Side-chain choices in a minibinder for a bacterial SGNH/GDSL hydrolase

An isoleucine on a surface loop, flanked by arginines from nearby helices, gave this site its character: a greasy foothold in charged surroundings. It belonged to the target, a bacterial SGNH/GDSL hydrolase family protein, which was paired with an 85-residue minibinder. Every interface described here was generated by a model, and every effect on binding was computed from those structures, not measured.

Target sequence: MNVEKPALKIAILGWGSLIWDEWPEFDKHHEEWLPGGPVLNLEFSRISESRKGALTVVIDNDHGAACDTQYAVSTRKNPDDAIADLRCREGTIITRMGYYFADGSRTCDPQVPETIAPWAAEKGFDVVIWTGLPSNFRAKTGKDFSITNAIDHLRSLLPEGKGMAATYVWRAPDFVKTKLRSALQIEPWFAGS

Starting binder sequence: MTLEEQIAEKEKIISELEDILDELAAKQKPLKKRNAKIQNNPEYAEEVAELRKKIAELDKEIDELEAVLLVVMYERKKLRAELAQ

This is the structural model for those sequences.
């Protein structure tokens, strides 16, 4: 079959639990995680009520720090399957899915970080996908995100919530060097496990 | 209500639906993880049946709310088009 189009090359971006939390049903559809993903502005600025108030790391253009990321090559031939894999793994809805198509054929609801297009061109990716959950700190607390307000939020959690929050912050890969994570290093009450 | 006020009302509803849907999907996530781990082990057959029931109930809630979300997004799109005239 010599008339078929070349298979699309699809990257999945990772910076949090996608990397450290094994999910065989998702992990079988991508190759190993590799260093050298695009630089993204990241912060633990999303409150998860189902995780007892833990702060989860998201792309945050207002409060994020520039962080290295990793990527994995998807083994899917169809980009829609790769997007669906990530959506299911992340437990989110389609309007939260970020994707960039180098040919401009598709657009997503989340804002595409400016570093993704040149990174995709450099690496030779046709499609890049990521989880585009936004910060919700202001909406949930009524206060603007700040290191002080985030720490106050974490202090207010019940013990289980503090434990879950510490797990999510400290199990994030070392390259995720957000402003909040750095500030929490000197807070002895915010220990893992 | 002005068109701008109607758009703002739709934006509030959309934001609320998205937050509810995000949390429902996040609640479902560990159930799917556990199910995938044990689904082929006959020793856990009763737990697998219970997990699949809970997952399906959440699927139904998510599908119903996503359908509402898409309708409200469509209404906002129409209002924005009217405002731009």
């Amino acid at each position: 079959m010599n008339v078929e189009k070349p298979a699309l090359k699809i990257a999945i971006l990772g910076w949090g639990s996608l990397i450290w939390d094994e999910w065989p049903e998702f992990d079988k559809h991508h190759e190993e995680w590799l260093p050298g993903g695009p630089v993204l502005n990241l912060e633990f600025s999303r409150i998860s009520e189902s995780r007892k108030g833990a702060l989860t790391v998201v792309i945050d253009n207002d409060h994020g720090a520039a962080c290295d990321t990793q990527y994995a090559v998807s083994t899917r031939k169809n980009p829609d399957d790769a997007i669906a894999d990530l959506r299911c793994r992340e437990g989110t809805i389609i309007t939260r899915m970020g994707y960039y198509f180098a040919d401009g054929s598709r657009t997503c609801d989340p804002q595409v970080p400016e570093t993704i297009a040149p990174w995709a061109a450099e690496k030779g990716f046709d499609v890049v996908i990521w989880t585009g959950l936004p910060s919700n700190f202001r909406a949930k607390t009524g206060k603007d995100f700040s290191i002080t307000n985030a720490i106050d939020h974490l202090r207010s959690l019940l013990p289980e919530g503090k434990g879950m929050a510490a797990t999510y912050v400290w199990r994030a890969p070392d390259f995720v060097k957000t402003k909040l994570r750095s500030a929490l290093q000197i807070e002895p009450w915010f220990a893992g496990s | 209500m002005t068109l701008e006020e109607q758009i703002a009302e739709k934006e509030k509803i959309i934001s609320e639906l998205e937050d509810i849907l995000d949390e429902l999907a996040a609640k479902q996530k560990p159930l799917k993880k556990r199910n995938a781990k044990i689904q082929n082990n006959p020793e856990y057959a009763e737990e697998v049946a219970e997990l699949r029931k809970k997952i399906a109930e959440l699927d139904k809630e998510i599908d119903e709310l996503e359908a509402v979300l898409l309708v409200v997004m469509y209404e906002r799109k129409k209002l924005r088009a009217e405002l731009a005239q």

In the starting model, that isoleucine, target I93, lay against binder E18 and L21 from the first helix and E66 from the second. Binder E18, D19 and D22 formed salt bridges with target R96, and D22 also reached target R46. Farther along the first helix, binder K29 and K33 rested on target W23. Each candidate was compared with the working design, meaning the best sequence so far, which at first was the starting binder.

The first candidate, L69->H in the binder's second helix, was predicted to leave binding about unchanged. Leucine had only grazed target I93 and T95, whereas histidine settled against T95. Binder A36 also met target E25, and binder E66 hydrogen-bonded to the backbone of target I94. However, T95 lost its hydrogen bond with binder E18 and its contact with binder M73, so gains and losses may have cancelled. The mutation was not kept.

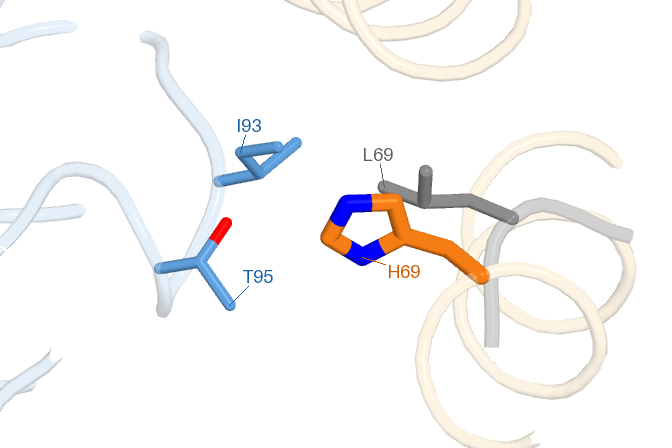
Binder L69->H is shown beside target I93 and T95, with the old side chain gray, the new one orange and the target residues blue. These views use one predicted model apiece and draw its polar contacts as dashes; the discussion ignores those that don't recur across predictions.

E18->D, in the first helix, was predicted to be tolerated. Glutamate had lain against target I93 and R96, hydrogen-bonded to T95 and paired with the charge of R96. Aspartate, one carbon shorter, made only salt bridges, to target R46 and R96. The binder shifted, and its D22 lost those same arginines while its D19 and K29 paired with target K140 and D21, respectively. The charges seemed to have traded partners without net benefit, and E18 stayed.

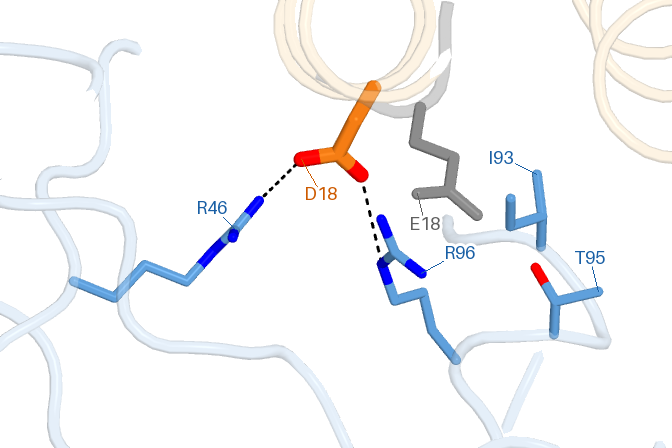
Binder E18->D is shown with target R46, I93, T95 and R96.

K33->I was predicted to weaken binding severely. This first-helix lysine had formed a salt bridge with target D21 while leaning on the ring of W23. Isoleucine has no charge and branches close to the backbone, so it may have been a poor substitute in both roles. The candidate could not be placed reliably on the target, which left its contacts unknown, and it was dropped.

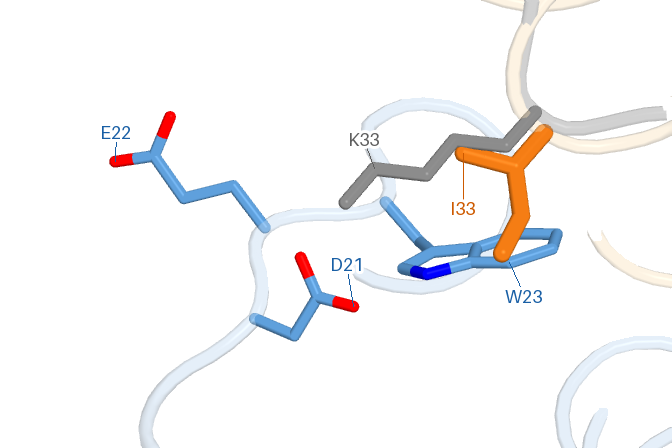
Binder K33->I is overlaid on the working design's pose, near target D21, E22 and W23.

For A25->N, also in the first helix, the predicted effect was neutral. Alanine had touched target G91, and asparagine extended that contact to T92, while binder A36 met target E25. Covering a little more of the loop with a small polar group was apparently not enough to matter, so the working design kept alanine.

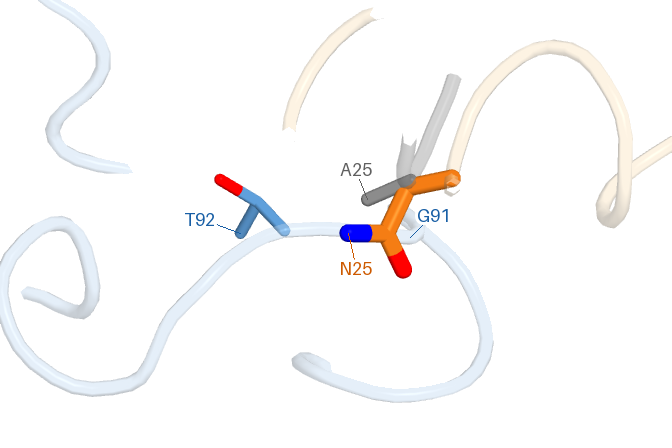
Binder A25->N is shown next to target G91 and T92.

E66->F, in the second helix, was predicted to be tolerated. The glutamate's salt bridge with target R87 and its contact with I93 gave way to a ring resting on I94, and binder A36 again reached target E25. Nonpolar contact plausibly made up for the lost charge pair, but the exchange offered no advantage and was not adopted.

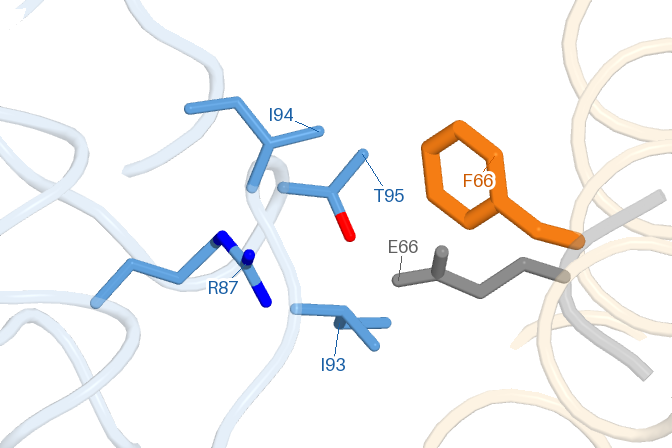
Binder E66->F is shown among target R87, I93, I94 and T95.

Q39->N, in a binder loop, made little difference to predicted binding. Glutamine had scarcely reached target E25, while asparagine hydrogen-bonded to it. Binder K29, A36 and E66 picked up contacts with target G91, E25 and the I94 backbone, respectively, but binder E18 lost its hydrogen bond to target T95. Surface hydrogen bonds compete with water, which may explain the lack of benefit. Q39 was retained.

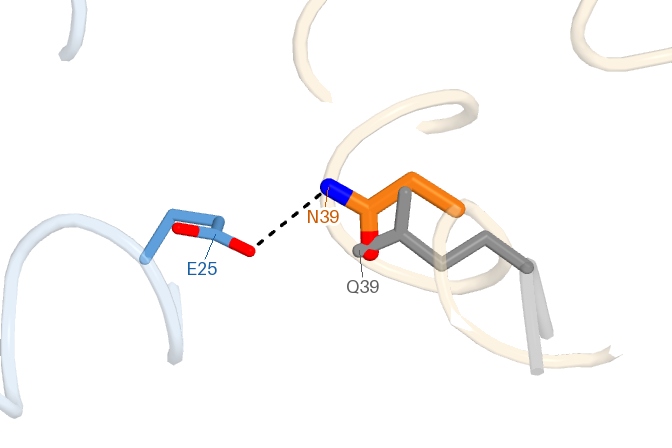
Binder Q39->N is shown with target E25.

The candidate carrying D19->A was predicted to bind about as well as the working design. Trimming this first-helix side chain removed its salt bridge with target R96 and left no lasting contact in its place. Binder E18 and D22 also paired with that arginine, so D19 was probably redundant. The mutation was not carried forward.

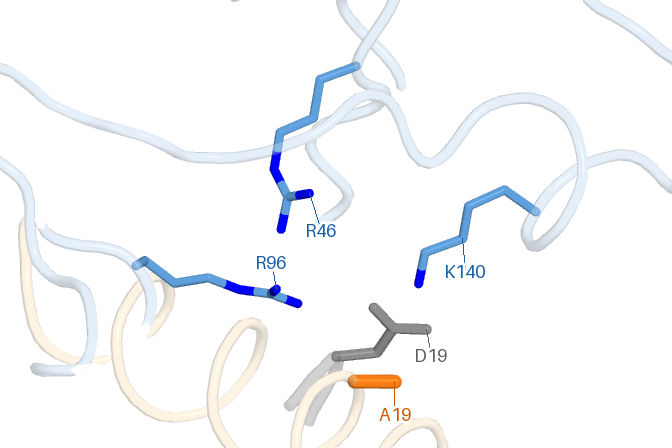
Binder D19->A is shown near target R46, R96 and K140.

K33->H was predicted to be tolerated. Histidine gave up the salt bridge with target D21 but stayed against W23, and contacts appeared between binder A36 and target E25 and between binder E66 and the target I94 backbone. The salt bridge therefore seemed dispensable, at least when a polar ring could still lie on the tryptophan. Lysine remained in the working design.

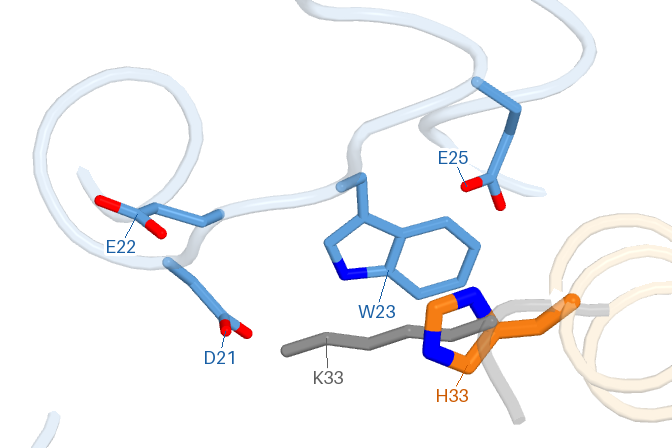
Binder K33->H is shown with target D21, E22, W23 and E25.

With K29->R, predicted binding neither strengthened nor weakened appreciably. This first-helix lysine had touched target W23, R89 and E90, close to the like charges of R51 and R89. Arginine kept the W23 contact and remained near R51, while binder Q39 gained a hydrogen bond to target E25. Exchanging one cation for another probably left some repulsion in place, and the candidate was set aside.

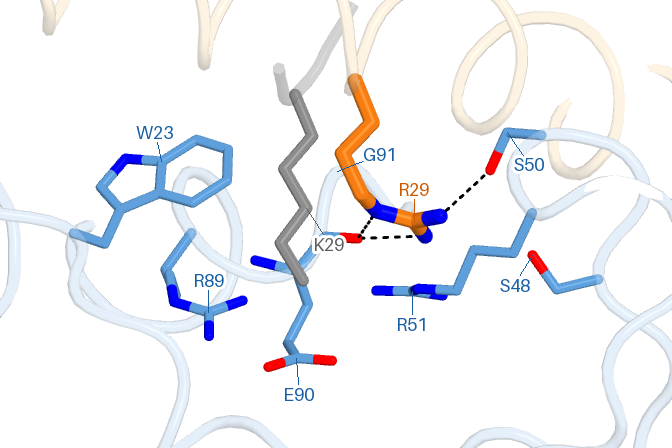
Binder K29->R is shown with target residues including W23, R51, R89 and E90.

K33->L was predicted to be damaging, though less so than isoleucine. No trustworthy bound arrangement emerged to compare with lysine's hold on target D21 and W23. Leucine suits helices well, so branching near the backbone could not be the whole explanation at this position. Taken together, the variants suggested that this partly acidic patch preferred a polar side chain to a purely aliphatic one. K33 stayed.

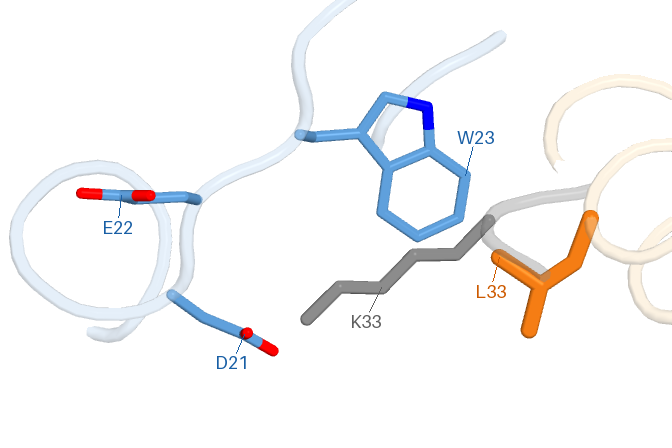
Binder K33->L is superimposed on the working design's pose, beside target D21, E22 and W23.

A25->F was predicted to strengthen binding. Where alanine had met only target G91, phenylalanine spread across G91, T92 and I93. Glycine leaves the backbone exposed, and a broad nonpolar ring probably covered that surface better than alanine or asparagine could. Binder E66 gained packing and a backbone hydrogen bond at target I94, and binder K29 exchanged packing on target E90 for a hydrogen bond to its backbone. Binder E18 lost its hydrogen bond to target T95 and its packing on R96. This candidate became the working design.

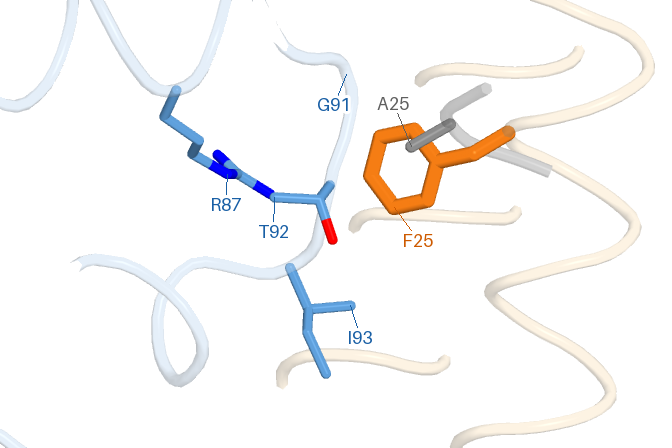
Binder A25->F is shown with target R87, G91, T92 and I93.

L69->H, now made alongside F25, was predicted to be advantageous. As before, a glancing approach to target I93 and T95 became direct contact with T95, so the local change alone did not explain the different outcome. This time nothing was lost elsewhere, which may have let the gain count. The same mutation could thus fare differently in different backgrounds, and H69 joined F25 in the working design.

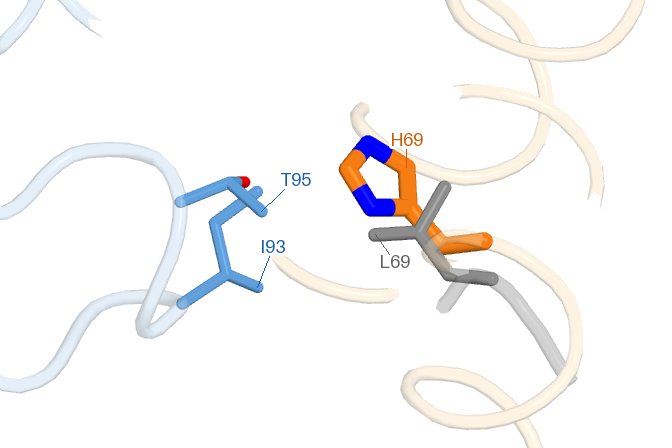
Binder L69->H is shown against target I93 and T95.

M73->F, one turn along the second helix, strengthened predicted binding. Methionine had rested on target T95, and phenylalanine kept that contact while reaching D109. Binder Y74 now touched and hydrogen-bonded to target D109, and binder K77 formed a salt bridge with it. The rigid ring may have helped seat this stretch of helix, so the benefit could have come partly through its neighbors. F73 was carried forward.

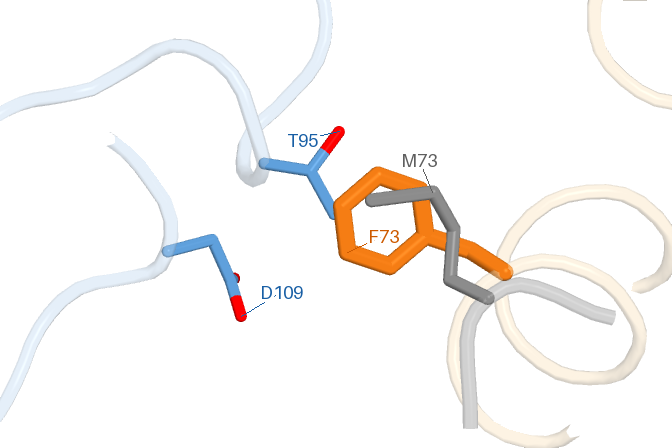
Binder M73->F is shown with target T95 and D109.

On this working design, E18->D was predicted to weaken binding. Aspartate preserved the salt bridge with target R96 but lost glutamate's contact with I93, and binder H69 came away from target T95. When the same mutation had been tolerated, the binder had shifted and found new charge partners. No such compensation appeared here, which may have exposed the cost of the shorter side chain. Glutamate was kept.

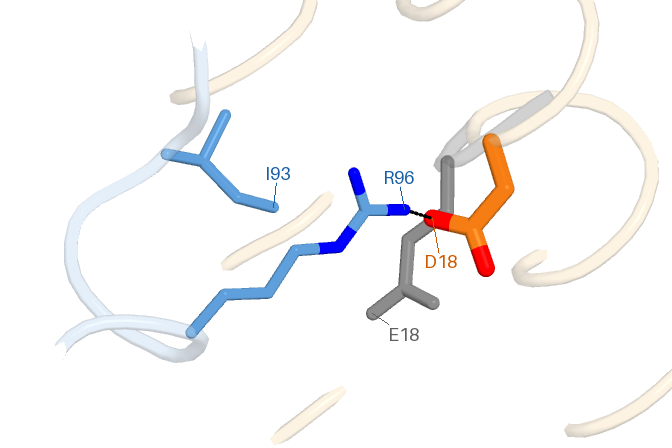
Binder E18->D is shown beside target I93 and R96.

E66->W left predicted binding essentially level. Glutamate had paired with target R87, touched I93 and hydrogen-bonded to the I94 backbone, whereas tryptophan simply lay against those residues. Binder L21 lost touch with target I93, as did binder H69 with target T95. The large ring's surface seemed only to repay what it displaced, so E66 remained.

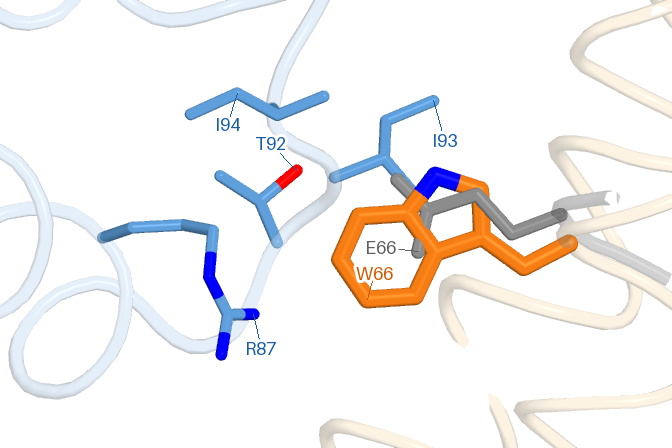
Binder E66->W is shown with target R87, T92, I93 and I94.

H69->F was predicted to be tolerated. Phenylalanine kept histidine's contact with target T95 and added I93, while binder E66 gained packing on target I94. The similar outcomes suggested that either flat ring could serve here, and the added contact brought no clear advantage. Histidine was retained.

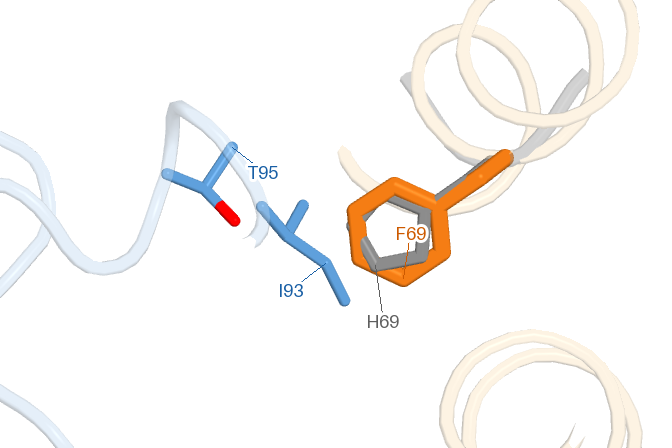
Binder H69->F is shown next to target I93 and T95.

The best design overall carried A25->F + L69->H + M73->F. Its interface was modelled with confidence, and its predicted binding was far better than that of the start.

Final binder sequence: MTLEEQIAEKEKIISELEDILDELFAKQKPLKKRNAKIQNNPEYAEEVAELRKKIAELDKEIDELEAVHLVVFYERKKLRAELAQ

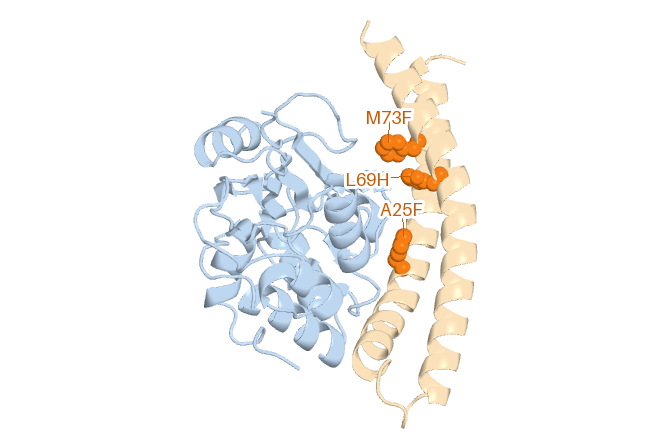
The final complex is shown with the target pale blue, the binder pale orange and the side chains from A25->F + L69->H + M73->F as orange spheres.

For this target, the predictions favored rings along the stretch from G91 to T95. That meant phenylalanine at binder position 25 over target G91, T92 and I93, histidine or phenylalanine at 69 against target T95 once F25 was present, and phenylalanine at 73 spanning target T95 and D109. Binder L21 and L70 supplied nonpolar contact with target I93 and I94, respectively. Around this center lay polar partners: binder E18 and D22 for target R96, D22 also for target R46, and binder Y74 and K77 for target D109.

At binder position 33, the predictions favored a polar side chain able to rest on target W23, either lysine or histidine. Binder positions 19, 29, 39 and 66 accepted the replacements tried without clear gain. The choices to avoid, according to the models, were isoleucine or leucine at 33 and, with the rings in place, shortening the glutamate at 18 so that it no longer reached target I93.